Minibinder mutations against a CobW C-terminal domain-containing protein

The target was the CobW C-terminal domain-containing protein from an unclassified Clostridium.

Target sequence: MNFTGIVKKNNLEKFLNIIKTNSYRIKGFFHLEEGWHQVDVVGKNIDYKPCEPKESSQLVFISKIGPNIIKPIINNWNEIIGEKMELKN

Starting binder: SKVYWVLFIDIGDAKLTKKEFKKFMKKLNKLVDKLGDEDDDEEQDKIKKQIEKLAKENGVSMSLKKFN

In silico complex, binder last:
Amino acid sequence: MNFTGIVKKNNLEKFLNIIKTNSYRIKGFFHLEEGWHQVDVVGKNIDYKPCEPKESSQLVFISKIGPNIIKPIINNWNEIIGEKMELKN
Amino acid sequence: SKVYWVLFIDIGDAKLTKKEFKKFMKKLNKLVDKLGDEDDDEEQDKIKKQIEKLAKENGVSMSLKKFN
């Protein structure tokens, strides 16, 4: 799985754009290349707000599809964020 | 009243091999399907706890909450 490493904004947006179709709201804290940001997804909009450093990235998903949202979250995180973290560079 | 689920996830720093991830996802999918098919609140809570335990064993801290 993954860790609290730095996440590229483009990769985060790819992940969020996929998951948002099954969510009423997503909120999280991410260590981006530009620093820590609070990220809030409501409908089609993704809002970024610089924030204080956190101990880890924590995400909250309000699901349209109940617990079934877990599968696409974990799969897409692994595909988009996690596998790139396994690469040497 | 509406029923919805909230997933809290803390993305930890554990890494799984590709093989370990496949095993994890296979088990997770079965439990998630079981939870989605269950209507009884007490049984849902048991399955939810099984999902949370499985995730923690694989380096993913998650919490599921149902809101009515």

All structures and outcomes described here were predicted by a model, and none was checked by experiment.

Trial 1. The binder received valine in place of Phe21 and isoleucine in place of Met62. Phe21, in its first helix, had rested on target Ile74 and Asn78, and Met62, in its second strand, on target Ile70. Computed binding went down, so the starting design remained the reference. The variant could not be placed reliably; the shorter, branched side chains may have covered this hydrophobic patch less well.

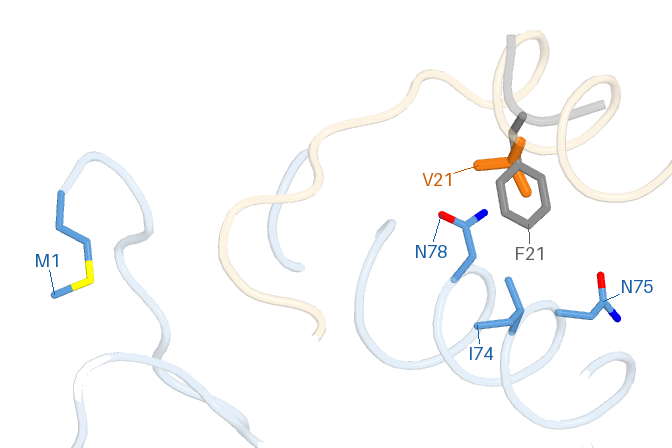
Valine in place of Phe21 near target Ile74, Asn75 and Asn78, with the old side chain gray, the new one orange and target residues blue. Each close-up shows one of several predicted models, with close polar atoms joined by dashes; the text goes by what most predictions agree on, which may be fewer bonds.

Trial 2. Phenylalanine went in place of Ile9, methionine in place of Leu16 and tyrosine in place of Asn58. Ile9, in the binder's first strand, had formed a backbone hydrogen bond with target Leu59 and lain against Leu59 and Phe61. Leu16 had grazed target Glu86, and Asn58 had no regular partner. The modelled interface deteriorated, and the reference stayed. No dependable pose emerged, possibly because the ring at position 9 crowded the paired strands.

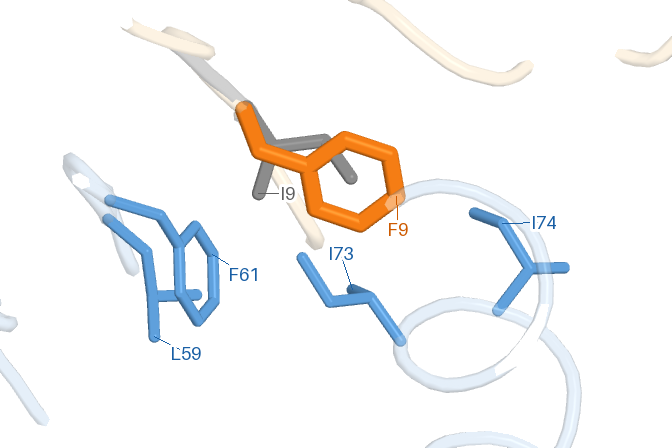
Phenylalanine in place of Ile9, with target Leu59, Phe61, Ile73 and Ile74.

Trial 3. The mutations were valine in place of Ile9, serine in place of Ile11 and serine in place of Ala14. Beyond Ile9's strand pairing, loop residue Ile11 had bonded through its backbone to target Ser57 and touched Leu59 and Trp77; Ala14 had no lasting contact. Computed binding held about level, and the reference was kept. The binder sat differently, with Val9 brushing target Ile62, Ser63 and Lys64, and Ser11 brushing Tyr24. These light contacts did not explain the unchanged outcome.

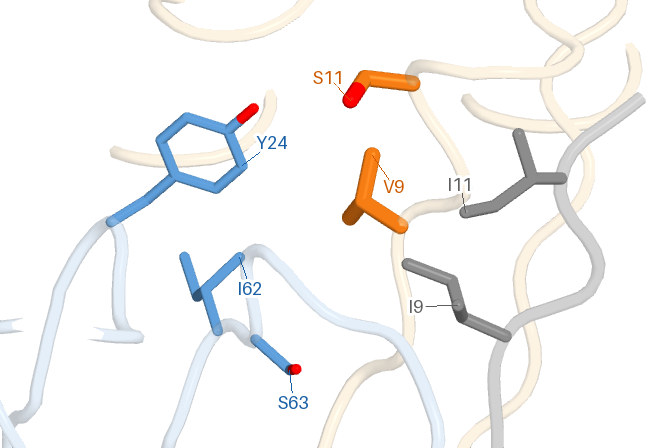
Valine in place of Ile9 and serine in place of Ile11 near target Tyr24, Ile62 and Ser63, with the old binder superposed on the new pose.

Trial 4. Phenylalanine was put in place of Leu64, a second-strand residue lying against target Ile70. Computed binding went down, and the mutation was dropped. The pose changed and Phe64 had no stable target contact, suggesting that the ring fitted poorly where leucine had sat.

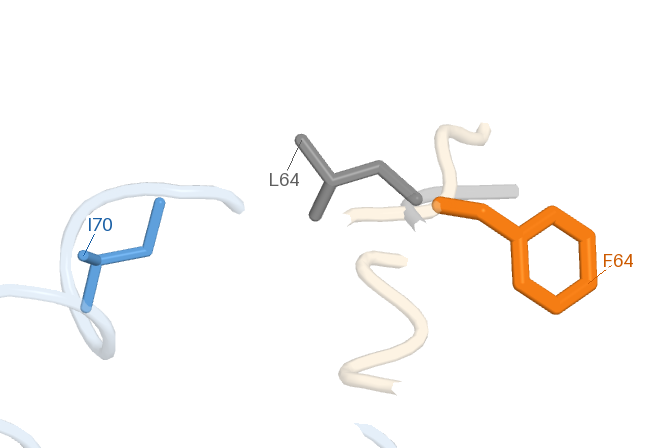
Phenylalanine in place of Leu64, with target Ile70.

Trial 5. This variant had proline in place of Asp10, which had hydrogen-bonded to target Ser56, and tyrosine in place of Lys15, which had grazed target Phe3 and Met85. Its modelled interface deteriorated, leaving the reference unchanged. In the altered pose, neither new residue engaged the target. Proline lacks both aspartate's carboxylate and a backbone NH, so it may have unsettled the end of the first strand.

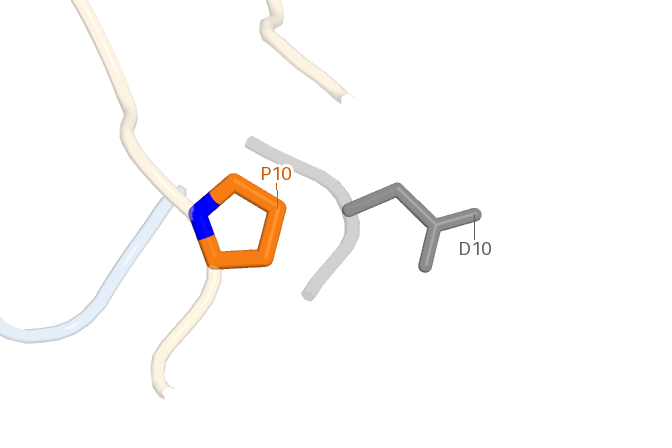
Proline in place of Asp10, with the old binder superposed on the new pose and no target residue near enough to draw.

Trial 6. The first helix took leucine in place of Phe24 and leucine in place of Val32. Phe24 had only skimmed target Ile74, while Val32 had sat against Ile70. Computed binding went down sharply, and both mutations were discarded. No reliable pose was found. Removing a ring and enlarging a contact residue may have disturbed the helix's packing.

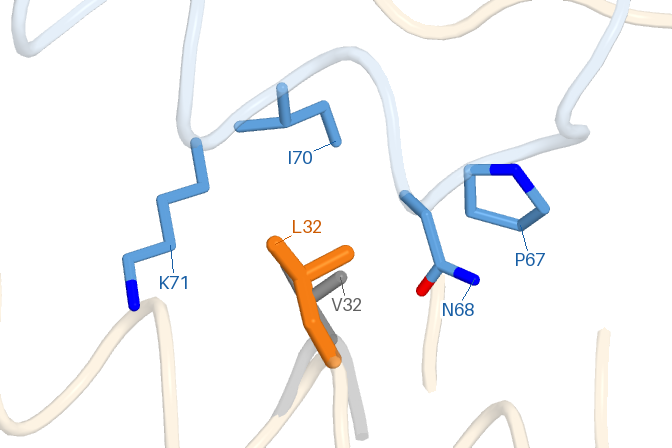
Leucine in place of Val32, superposed on the earlier pose, with target Pro67, Asn68, Ile70 and Lys71.

Trial 7. Aspartate went in place of Gly36, a first-helix residue with no consistent target contact. The modelled interface improved greatly, and this variant became the reference. Asp36 lay against target Asn68 and hydrogen-bonded to it. A carboxylate suits asparagine's amide, and this new anchor apparently outweighed the loss of binder Ile11's contacts with target Ser57 and Leu59.

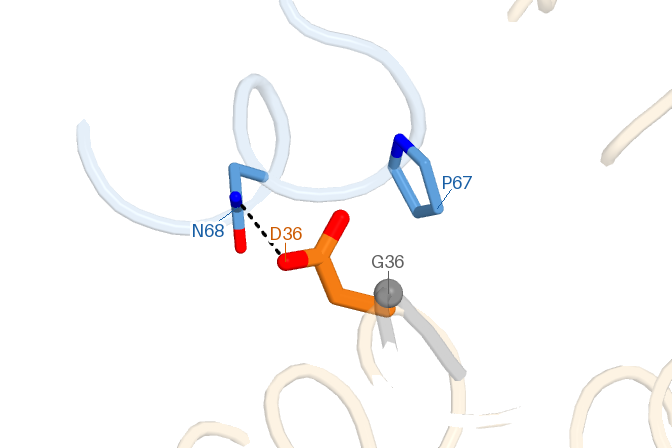
Aspartate in place of Gly36, with target Pro67 and Asn68.

Trial 8. The binder received phenylalanine in place of Val6, tyrosine in place of Ile11 and histidine in place of Thr17. Val6 had touched target Ile62, Ile11 had touched Trp77, and Thr17 had grazed Glu86 and Asn89. Computed binding went down steeply, so the reference stood. In a different pose, Phe6 met target Phe61, Ile70 and Ile73, Tyr11 met Lys64, and His17 had no steady partner. The added bulk may have been incompatible with the earlier strand arrangement.

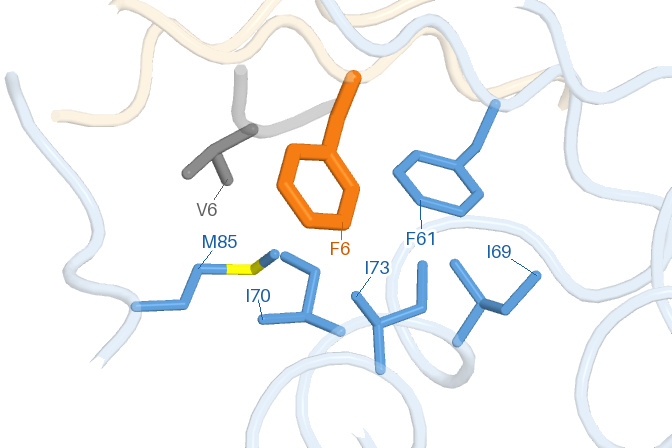
Phenylalanine in place of Val6 near target Phe61, Ile70 and Ile73, with the old binder superposed on the new pose.

Trial 9. Leucine in place of Ile11 was combined with proline in place of Leu64. The old residues had rested on target Trp77 and Ile70, respectively. The modelled interface deteriorated badly, and the pair was set aside. The binder shifted, bringing Leu11 onto target Tyr24 and leaving Pro64 out of contact. Proline interrupts a strand's hydrogen bonding, making it the likelier cause.

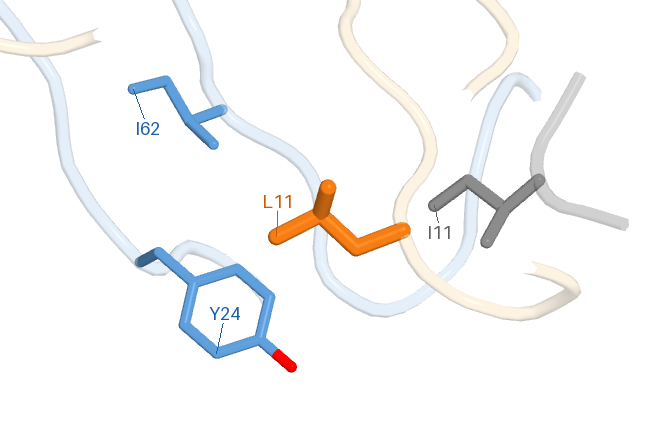
Leucine in place of Ile11 near target Tyr24 and Ile62, with the old binder superposed on the new pose.

Trial 10. Methionine went in place of Ala14, a loop residue grazing target Met85, and phenylalanine in place of Met25, a helix residue lying on target Ile74. Computed binding went up, making this the new reference. Met14 reached target Asn78, and Phe25 spread across Lys71, Ile74 and Asn75. Both larger side chains probably buried more of the target's helix, though their contributions were not separated.

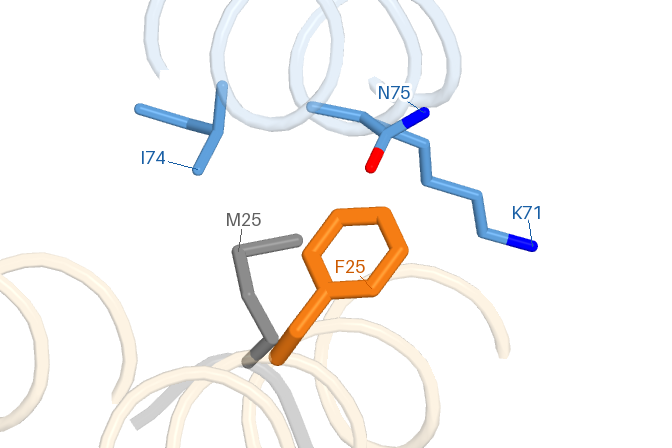
Phenylalanine in place of Met25, with target Lys71, Ile74 and Asn75.

Trial 11. The first helix took glutamate in place of Leu28 and lysine in place of Leu35. Leu28 had covered target Ile70 and Ile74, and Leu35 had covered Pro67. Computed binding went down by a large margin, and neither mutation was kept. The model gave no trustworthy pose, probably because burying charges against nonpolar side chains is costly.

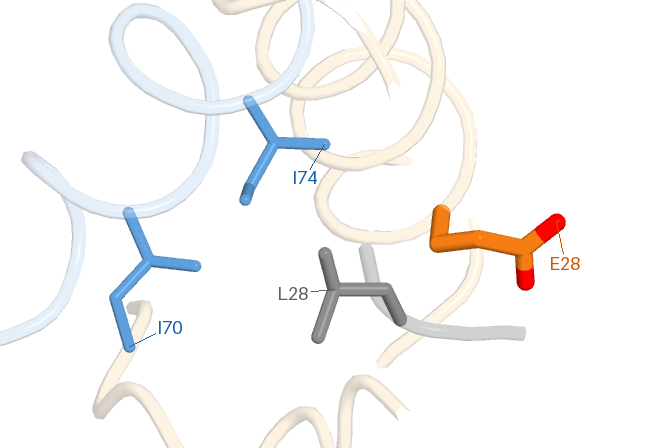
Glutamate in place of Leu28, superposed on the earlier pose, with target Ile70 and Ile74.

Trial 12. The loop after the first strand received leucine in place of Ile11, glycine in place of Asp13 and arginine in place of Lys15. Ile11 had touched target Trp77, Asp13 had skimmed Thr4 and Met85, and Lys15 had no regular partner. The modelled interface improved, and all three mutations entered the reference. Leu11 stayed on target Trp77, Gly13 made no stable contact, and Arg15 brushed Phe3 and Glu83. The binder's Val60 also gained contact with target Ile74. Glycine's flexibility may have helped the loop settle, but no mutation could be credited alone. Leucine's presence here reinforced the suspicion of proline in trial 9.

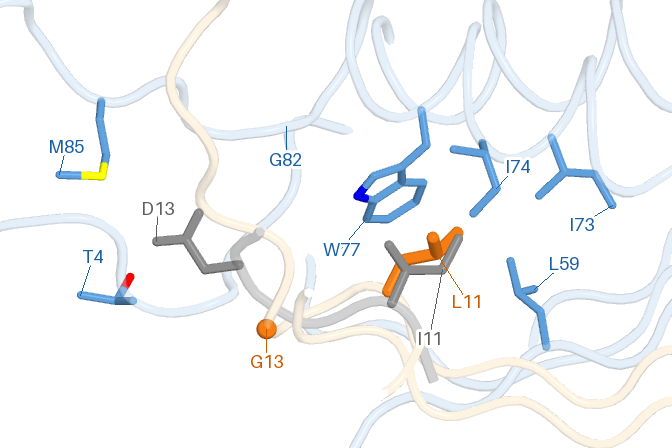
Leucine in place of Ile11 and glycine in place of Asp13, with target Thr4, Leu59, Trp77 and Met85.

Trial 13. The mutations were isoleucine in place of Tyr4, glutamate in place of Asp39 and tyrosine in place of Phe67. Only Tyr4, in the first strand, had a steady target contact, with Ile62. Computed binding barely moved, and the reference was retained. Ile4 lightly touched target Tyr24 and Ile62, while the other two stayed off the interface, which probably explained their tolerance.

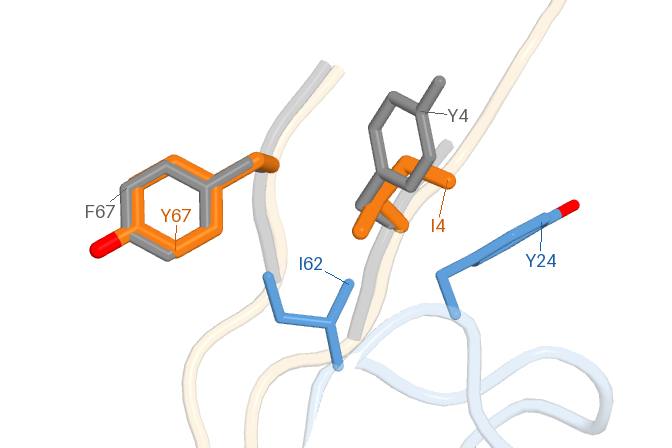
Isoleucine in place of Tyr4 and tyrosine in place of Phe67, with target Tyr24 and Ile62.

Trial 14. This variant carried phenylalanine in place of Tyr4, glycine in place of Phe25 and glycine in place of Asp36. Tyr4 had touched target Ile62, Phe25 had covered Lys71, Ile74 and Asn75, and Asp36 had bonded to Asn68. The modelled interface deteriorated severely, so the reference stayed. Phe4 preserved its contact, but neither glycine reached the target. Binder Met14 and Val60 also lost their contacts, although Asp10 gained one with target Gln58. The glycines were the probable cause, removing anchors and perhaps loosening the helix.

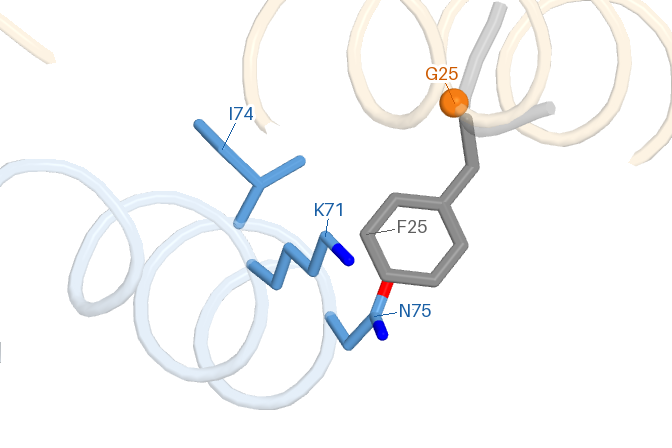
Glycine in place of Phe25, with target Lys71, Ile74 and Asn75.

Trial 15. Valine went in place of Leu35, which had rested on target Pro67. Computed binding was essentially unchanged, and the reference kept leucine. Val35 still lay on Pro67, so a smaller nonpolar side chain seemed sufficient.

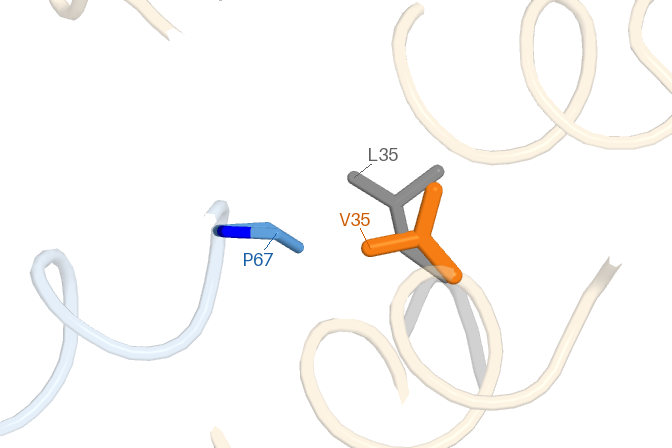
Valine in place of Leu35, with target Pro67.

Trial 16. Aspartate was put in place of Glu42, a second-helix residue with no lasting target contact. The modelled interface stayed much the same, and the mutation was not adopted. Asp42 kept the charge and also remained off the target, so it presumably had little to affect.

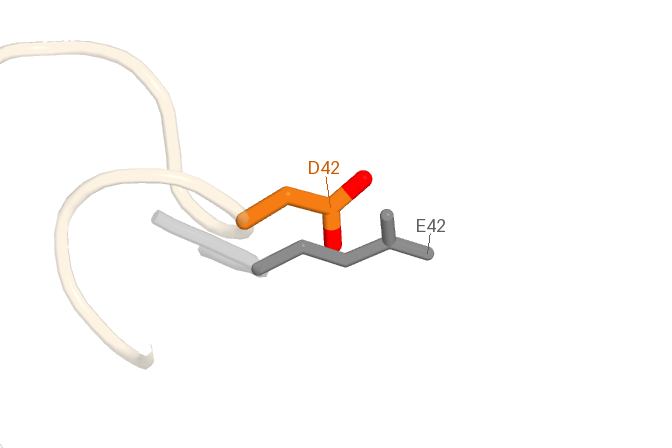
Aspartate in place of Glu42, with no target residue near enough to draw.

Trial 17. Isoleucine in place of Tyr4, which had lain on target Ile62, was tried alone. Computed binding neither rose nor fell appreciably, and tyrosine stayed. Ile4 again only grazed target Tyr24 and Ile62, suggesting that the ring contributed little.

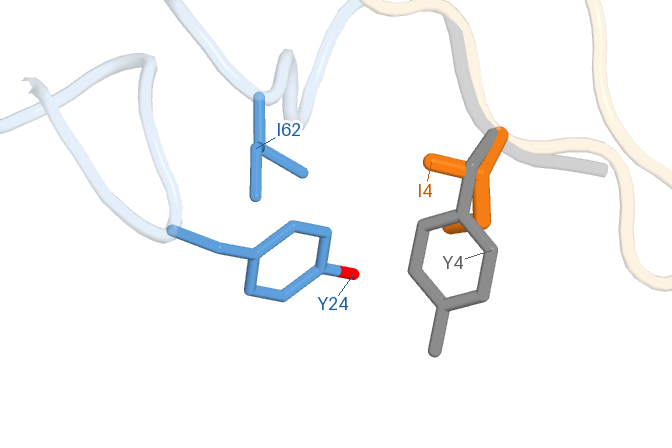
Isoleucine in place of Tyr4, with target Tyr24 and Ile62.

Trial 18. Leucine went in place of Phe21, which had lain against target Ile74 and Asn78. Computed binding went down markedly, and the reference was kept. Leu21 merely brushed target Asn78. Binder Phe25 shifted its contacts from target Lys71 and Asn75 to Asn78, which binder Met14 no longer reached. The ring at position 21 apparently both covered Ile74 and positioned its neighbors, consistent with trial 1.

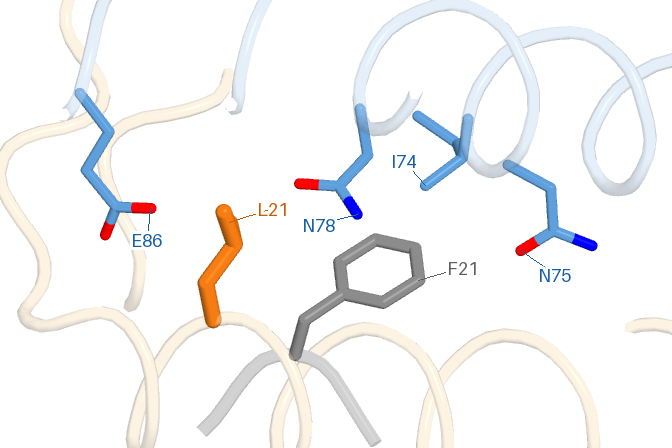
Leucine in place of Phe21, with target Ile74, Asn75, Asn78 and Glu86.

The best design came from trial 12 and carried Leu11, Gly13, Met14, Arg15, Phe25 and Asp36. Its computed binding was far above that of the start, and its interface was predicted with confidence.

Final binder: SKVYWVLFIDLGGMRLTKKEFKKFFKKLNKLVDKLDDEDDDEEQDKIKKQIEKLAKENGVSMSLKKFN

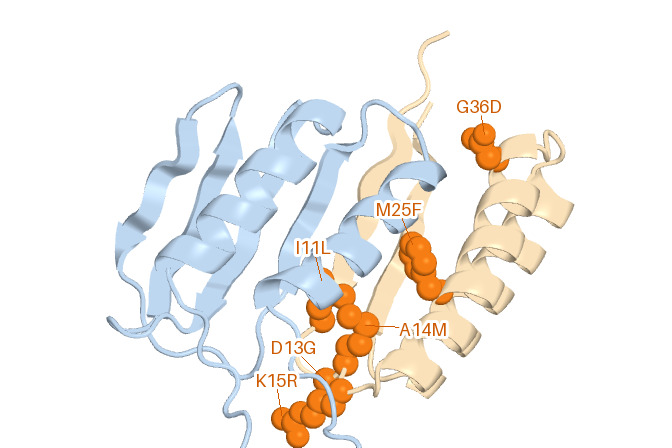
The final complex, with the target pale blue, the binder pale orange and side chains that differ from the start as orange spheres.

The predictions favored a binder that paired with the target's strand and covered the neighboring helix. Binder Trp5, Leu7 and Ile9 made backbone hydrogen bonds to target Ser63, Phe61 and Leu59, while binder Phe8 lay on target Val60 and Asp10 bonded to target Ser56. Along the target's helix, Ile70 was covered by the binder's nonpolar Leu7, Leu28, Val32, Met62 and Leu64. The area around target Ile74 suited aromatic rings, clearly at binder position 21 and probably at 25. Binder Leu11 and Met14 extended the cover to target Trp77 and Asn78. At the polar rim, the predictions favored acidic side chains, above all binder Asp36 for target Asn68; binder Asp33 also formed a salt bridge with target Lys71.

Binder positions 4, 39, 42 and 67 tolerated the changes tried, and position 35 accepted valine. The predictions argued against shrinking Phe21 or putting a ring at position 64. Less certainly, because the mutations came in groups, they also disfavored prolines in the strands, added bulk at positions 6, 9 and 11, glycines at the helix's contact positions, and charges facing target Pro67, Ile70 and Ile74.